The starting design was an 88-residue minibinder against an Ecp2 effector protein-like domain-containing protein from Aspergillus.

Target sequence: MRYSIAASIACLLALTQAAPTSNELVARKSVNDCQDSTFVDQGSEGSPDISDCQHIVENIRGGGTWKVSQIGAHYTLVNFGTCAFGAEGNAANTAYMGNQDIMDIINESIAKFGRPDGKVGAKGRVDCKSDRGGMGVGRLDWGIFHT

Starting binder sequence: QERLTFVSVRRDENDPSVFRFRFEDEDGNPVNDPFRVPPESDGVPVRFIQQNREDGVDLSAVRARLEAGKDEWGEPAARLIAAVERVQ

Computed backbone of the complex, before any changes:
């Protein structure tokens, strides 16, 4: 006597997010100019609100790149509310950070260093695309800090 | 050498010495450049404008936008306009 178990494999509900279905999603411009970053906790009660840092991520989701130069550069690249993201070069060349690089650094800093009081602060170092033909990358020191 | 198209410039909301330039690359992607006008150097603005020219930026368009904002933006804008004039 044989048991026939009809294994109804519950079809995994395939995520329909294999989305060739929206040209607007394809048109989103994620710019990645940087390699993997280091991360150092800088959090304190004086640090920016996590929610304001997340608002930066939403503000830059549409694309873009930021030049980071030694010539008259302003450290703060983007900000919202209490939160600022800045970068500076430690070489003479111009380097570039894409929107996705900044978003990834902010999100990873929140995941690593987000505080119970809703604050986050961080710094790190990353190698990014450079305008110098012989070098290929420029080294940047970045920070997440209170405006 | 990728060429840049000038899109806009505005003064930073929080720092009156900072001007946030927006360009587009040849693919239409935004390129942002926050530039700080230093208080004691005319050479730094001139070098910044020279780099923009080397990237193919239309300096007349930059000047026109700075002139349009000059009354609101004050002396730092006037110094950038002077730098454009020296490079032109």
């Amino acid at each position: 006597m044989r048991y026939s178990i009809a294994a109804s494999i519950a079809c995994l509900l395939a995520l329909t997010q294999a989305a060739p279905t929206s040209n607007e999603l394809v048109a989103r411009k994620s710019v990645n100019d940087c390699q993997d970053s280091t991360f150092v906790d800088q959090g304190s009660e004086g640090s920016p609100d996590i929610s304001d840092c997340q608002h930066i991520v939403e503000n830059i989701r549409g694309g873009g790149t930021w030049k980071v130069s030694q010539i008259g550069a302003h450290y703060t690249l983007v900000n919202f509310g209490t939160c600022a993201f800045g970068a500076e070069g430690n070489a003479a060349n111009t380097a570039y950070m894409g929107n996705q690089d900044i978003m990834d650094i902010i999100n990873e800093s929140i995941a690593k260093f987000g505080r119970p009081d809703g604050k986050v602060g961080a710094k790190g170092r990353v190698d990014c695309k450079s305008d110098r033909g012989g070098m290929g990358v420029g080294r940047l020191d970045w920070g997440i800090f209170h405006t | 050498q990728e060429r840049l198209t000038f899109v806009s410039v505005r003064r930073d909301e929080n720092d009156p010495s900072v001007f946030r330039f927006r360009f587009e690359d040849e693919d239409g992607n935004p390129v942002n450049d926050p530039f700080r006008v230093p208080p004691e150097s005319d050479g730094v603005p001139v070098r910044f404008i020279q780099q923009n020219r080397e990237d193919g930026v239309d300096l007349s368009a930059v000047r026109a936008r700075l002139e349009a904002g000059k009354d609101e933006w004050g002396e730092p804008a006037a110094r950038l306009i002077a730098a454009v004039e020296r490079v032109q």

All structures and outcomes here came from computational prediction, and none from experiment.

The binder laid its third strand along the target. Its Pro30 and Asn32 made backbone hydrogen bonds to the target strand carrying Thr65 and Lys67, while its Pro34 and Arg36 did the same with loop residues His74 and Gly72. Binder Asp33 and Asp55 formed salt bridges with target Lys67, and from the second strand, Val18 and Arg20 reached target His74, Thr76 and Leu77. Each mutant was built from and compared with the parent, the best design up to that point.

## Mutant 1: V31Q and R36L

In the third strand, Val31 rested against target Lys67, and Arg36 bonded through its backbone to target Gly72. Predicted binding under V31Q and R36L was severely impaired. No reliable pose emerged, and the effects of the two changes could not be separated.

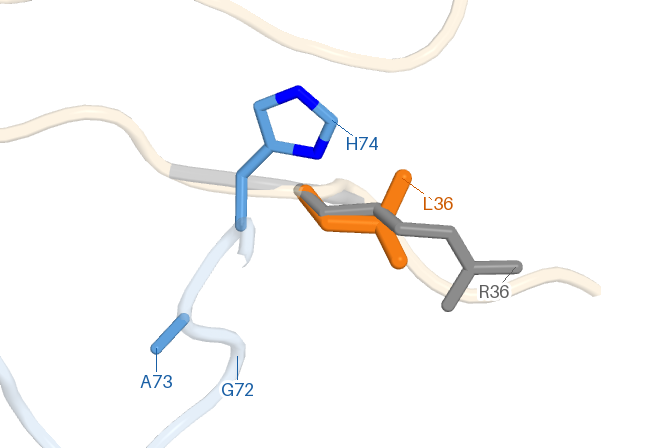
R36L overlaid on the parent's pose near target Gly72, Ala73 and His74, with the old side chain gray, the new one orange and target residues blue. These views use one predicted model apiece and draw its polar contacts as dashes; the description keeps to bonds found in a majority of the models.

## Mutant 2: Q51N

Gln51, in the first helix, only grazed target Ile71. According to the prediction, Q51N bound far worse than the parent. The shorter amide brushed target Lys67 and Thr94 as the binder shifted. Asp33 lost its salt bridge, and Phe35 and Arg36 let go of target Gly72. Position 51 may therefore help orient the binder.

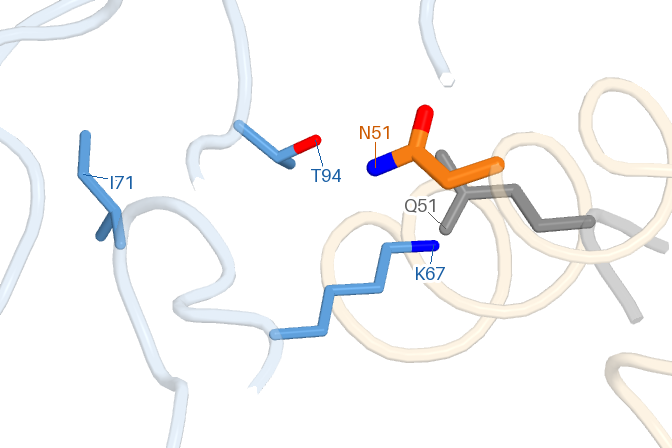
Q51N with target Lys67, Ile71 and Thr94.

## Mutant 3: R36N

This mutant changed only Arg36, the backbone partner of target Gly72. Modelled binding after R36N was sharply reduced. Asn36 lacked that bond and scarcely reached target Ala73, while binder Val18 came off target His74. The side chain apparently influenced whether the backbone could pair.

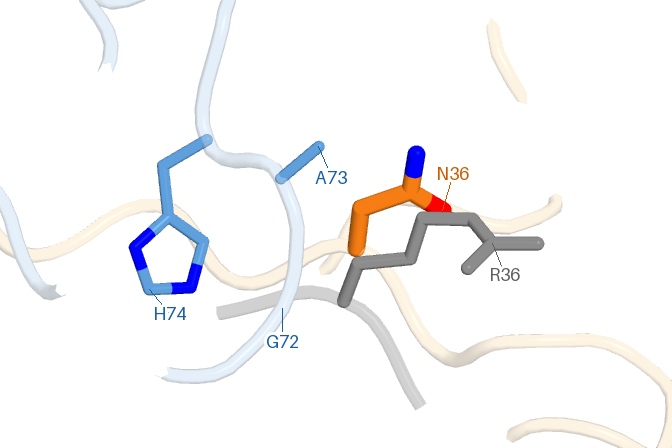
R36N with target Gly72, Ala73 and His74.

## Mutant 4: Q51V

Here a branched hydrophobic residue replaced Gln51, at the fringe of target Ile71. Next to the parent, Q51V was predicted to bind much worse. Its placement was uncertain. Valine favors helices less than glutamine does, but glutamine's faint contact did not explain so large a loss.

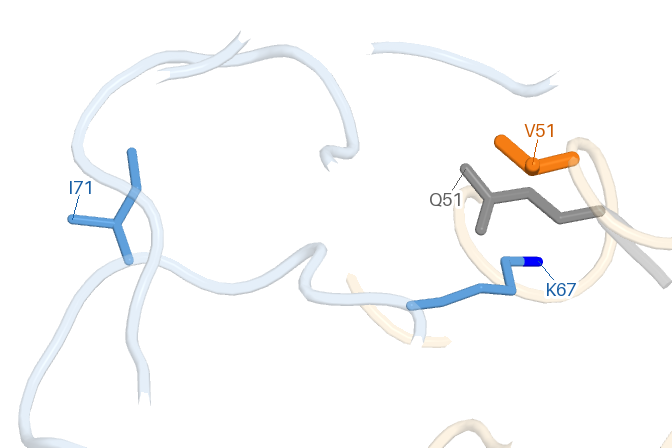
Q51V with target Lys67 and Ile71.

## Mutant 5: P34Y

Pro34, in the third strand, lay against target His74 and hydrogen-bonded to its backbone. P34Y was predicted to be strongly affinity-lowering. Tyr34 touched target His74 and Leu77, but the backbone bond disappeared, as did binder Arg20's bond to Leu77. The bulky ring probably held the chains apart.

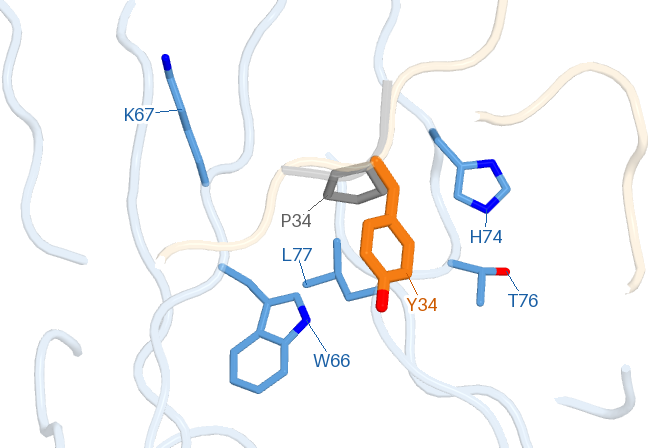
P34Y with target Trp66, His74, Thr76 and Leu77.

## Mutant 6: V18Y

Val18 reached from the second strand to target His74. The computed effect of V18Y on binding was negative. Tyr18 settled on target Thr76 instead. Binder Pro34 gained contact with target Trp66, but Pro30 left target Gly64, and Phe35 and Arg36 left Gly72. The ring seemed too large for valine's place.

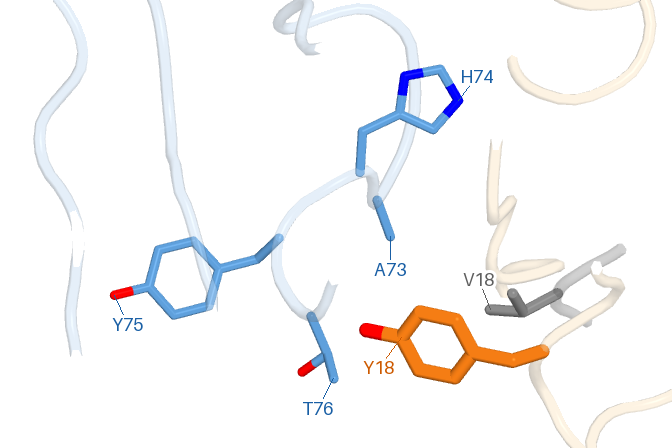
V18Y with target His74, Tyr75 and Thr76.

## Mutant 7: F35Y and R36Y

Phe35 lay over target Gly72, and Arg36 paired with that glycine's backbone. With both changed to tyrosine, predicted binding was greatly impaired. No dependable pose was found. Adjacent tyrosines may have suited this loop poorly, though neither could be blamed individually.

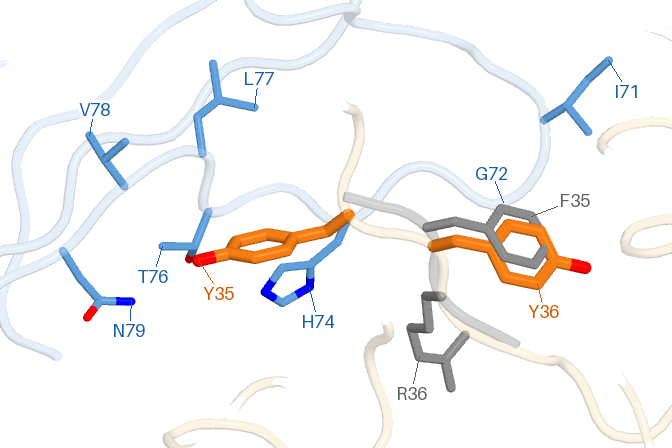
F35Y and R36Y overlaid on the parent's pose near target Ile71, Gly72 and His74.

## Mutant 8: N14D and V31N

Asn14, in a binder loop, skimmed target Asn79, while Val31 leaned on target Lys67. The prediction had the N14D and V31N mutant binding far worse than the parent. It could not be placed with confidence. Losing a hydrophobic partner for the lysine was one possible cause, and the added charge another.

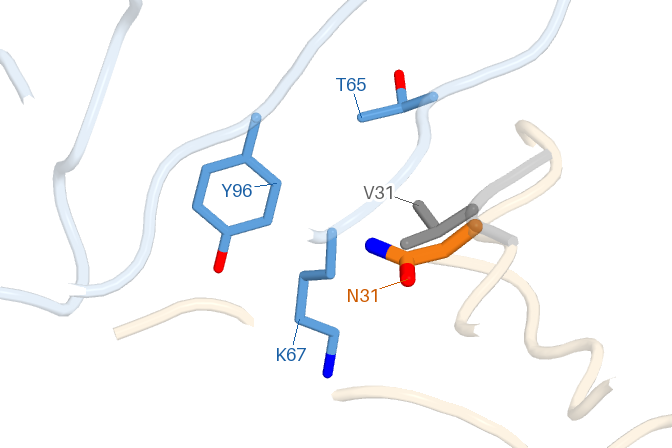
V31N with target Thr65, Lys67 and Tyr96.

## Mutant 9: V31A

This change trimmed Val31, which touched target Lys67, to a methyl group. Expected binding after V31A was steeply reduced. Again there was no trustworthy pose. Valine favors strands and can cover a lysine's aliphatic stem, and alanine, glutamine and asparagine may all have served less well in those roles.

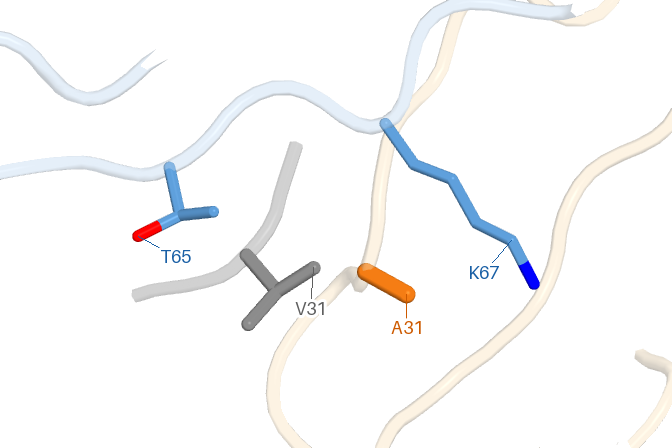
V31A with target Thr65 and Lys67.

## Mutant 10: P45A

Pro45, in the first helix, had no consistent contact with the target. Beside the parent, P45A bound worse in the model. Ala45 had none either, so contacts did not explain the result. Proline's rigidity may have helped shape the binder.

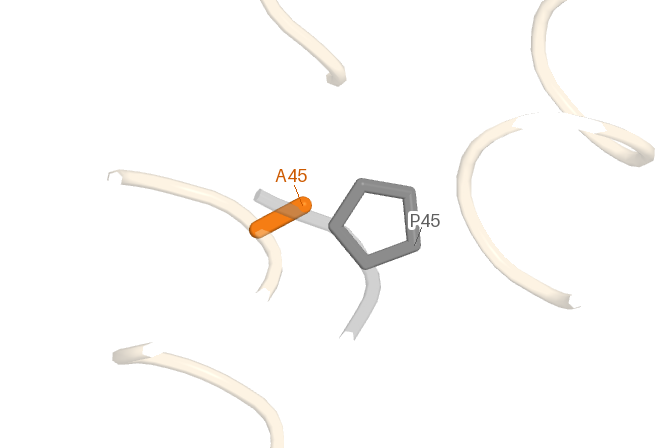
P45A, with no target residue close enough to be drawn.

## Mutant 11: P34D and R36H

Pro34 and Arg36 paired with the backbone of target His74 and Gly72, respectively. The combination of P34D and R36H was computed to lower affinity. His36 kept its bond, but Asp34 merely touched His74. Binder Arg20 lost its bond to target Leu77, and binder Asn29 gained one to target Lys29. Weaker pairing plausibly contributed, although neither change was isolated.

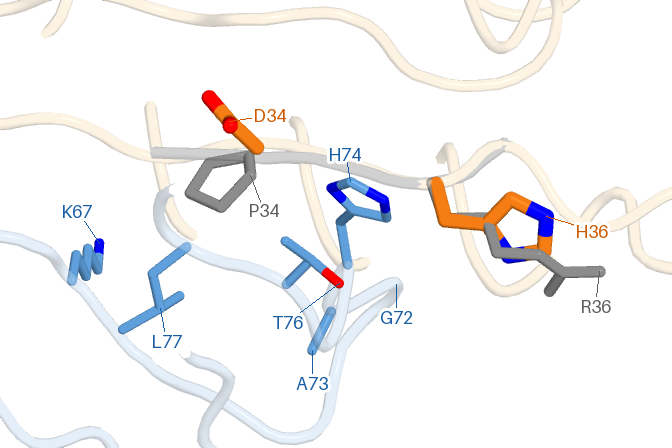
P34D and R36H with target Gly72, His74 and Leu77.

## Mutant 12: V18F

Phenylalanine replaced Val18, which sat against target His74. The predicted effect of V18F on binding was strongly negative. Phe18 just brushed target Thr76. Despite a new bond from binder Asn29 to target Lys29, Pro34 stopped packing against target His74, and Phe35 and Arg36 released Gly72. As with tyrosine, bulk was the likely problem.

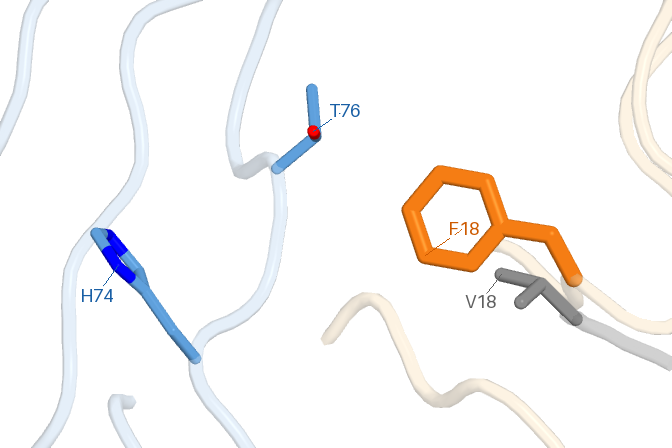
V18F with target His74 and Thr76.

## Mutant 13: F35Y

This change added a hydroxyl to Phe35, the ring covering target Gly72. Modelled binding under F35Y was impaired. Tyr35 made only glancing contact with target Gln70. Binder Pro34 picked up target Trp66, but it and Val18 stopped packing against His74, and Arg36 lost its backbone bond. The hydroxyl perhaps fitted poorly against the loop.

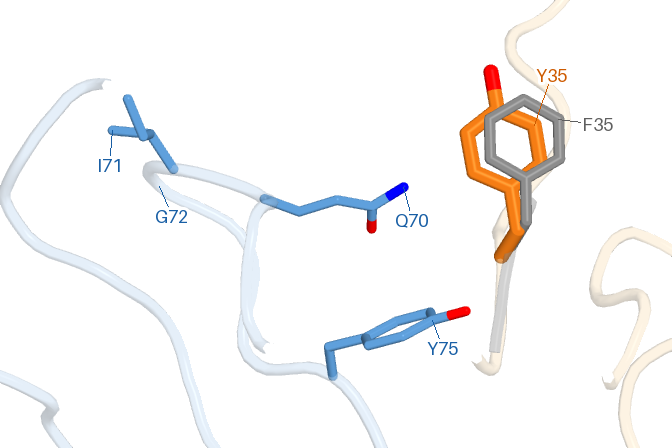
F35Y with target Gln70, Ile71 and Gly72.

## Mutant 14: P34V and R36E

Pro34 touched target His74 and bonded to its backbone, while Arg36 bonded to target Gly72. According to the prediction, the P34V and R36E mutant bound better than the parent. Val34 kept proline's contacts. Glu36 held the Gly72 bond and also lay against His74 and hydrogen-bonded to it. Valine suits a strand, and a carboxylate can accept a bond from histidine, so either change could have helped. This mutant became the parent.

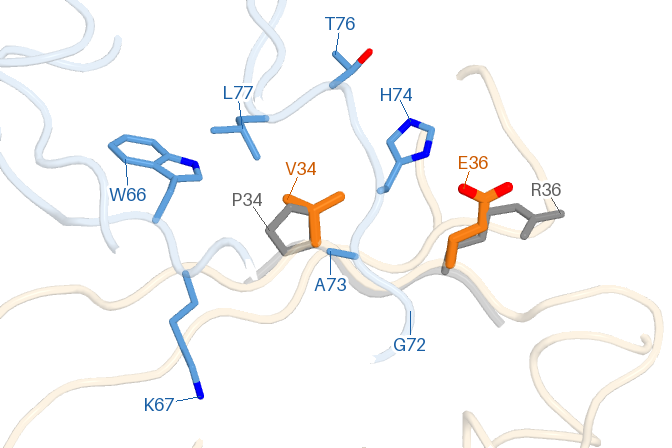
P34V and R36E with target Gly72, Ala73 and His74.

## Mutant 15: N32F

In the third strand, Asn32 paired with target Thr65 and Lys67, made a further bond to the Thr65 backbone and touched Trp66. Predicted binding after N32F was improved. Phe32 kept the pairing and lay against both Gly64 and Trp66 of the target. The ring's broader coverage apparently outweighed the loss of the extra bond and of a contact the parent's Val31 had made with target Thr65. N32F was carried forward.

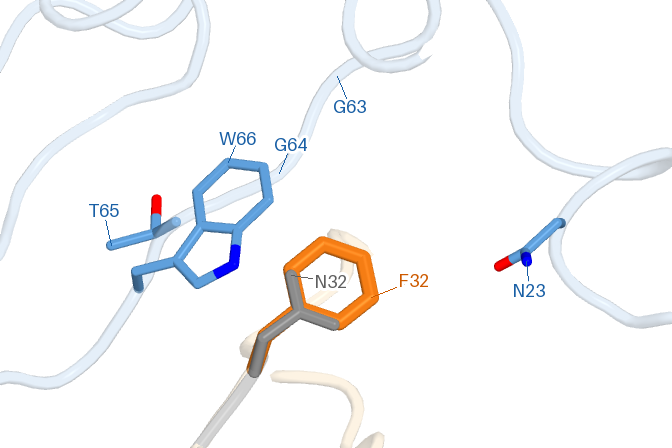
N32F with target Gly64, Thr65 and Trp66.

## Mutant 16: E36L

Glu36 paired with target Gly72 and engaged His74 through packing and a hydrogen bond. Next to the parent, E36L was expected to bind far worse. No credible pose remained. Leucine's side chain could not hydrogen-bond to histidine, but the earlier result with asparagine suggested that reach mattered as well as polarity.

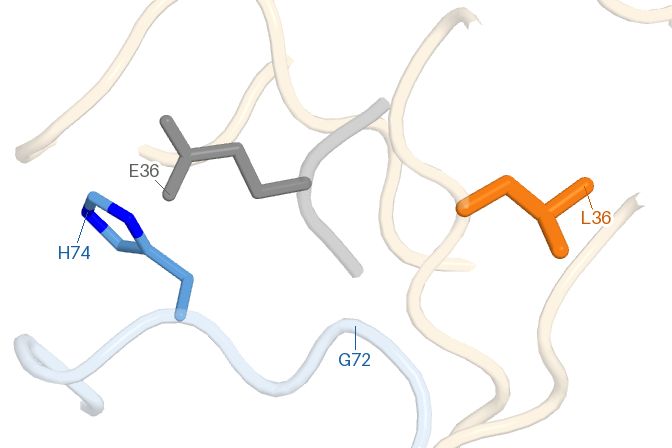
E36L overlaid on the parent's pose near target Gly72 and His74.

## Mutant 17: F32H

Phe32 covered target Gly64 and Trp66 while pairing with Thr65 and Lys67. F32H was predicted to roughly preserve affinity. His32 retained the pairing and the Trp66 contact but no longer touched Gly64, suggesting that a ring against the tryptophan was what counted. The parent kept Phe32.

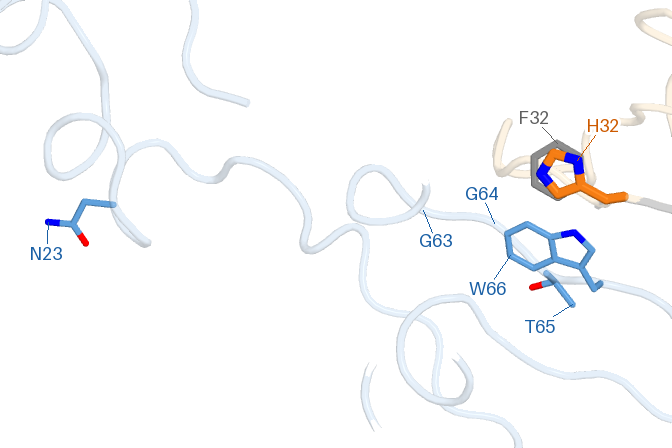
F32H with target Gly64, Thr65 and Trp66.

## What the target wants

The best design carried N32F, P34V and R36E. It had a confidently modelled interface and was predicted to bind far better than the starting design.

Final binder sequence: QERLTFVSVRRDENDPSVFRFRFEDEDGNPVFDVFEVPPESDGVPVRFIQQNREDGVDLSAVRARLEAGKDEWGEPAARLIAAVERVQ

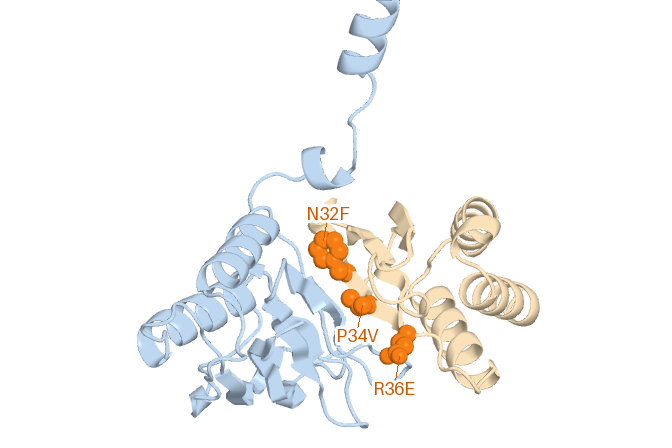
The final complex, with the target pale blue, the binder pale orange and the side chains that differ from the start as orange spheres.

The predictions favored a binder strand whose positions 30, 32, 34 and 36 paired with the backbone of target Thr65, Lys67, His74 and Gly72. Along it, they favored valine at 31 against target Lys67, an aromatic ring at 32 against Trp66, and phenylalanine at 35 over Ile71 and Gly72. Target His74 was best served by compact valines at 18 and 34 with glutamate at 36, although Val34 and Glu36 were only introduced together. Binder Arg20's bond to target Leu77 and Asp55's salt bridge to Lys67 persisted, but neither residue was varied.

The predictions disfavored large rings at binder positions 18 and 34, alanine at 31, tyrosine at 35, and leucine or asparagine at 36. They also favored keeping Pro45 and Gln51, despite their having little or no contact with the target. Above all, they favored side chains that added contact while leaving the backbone pairing intact.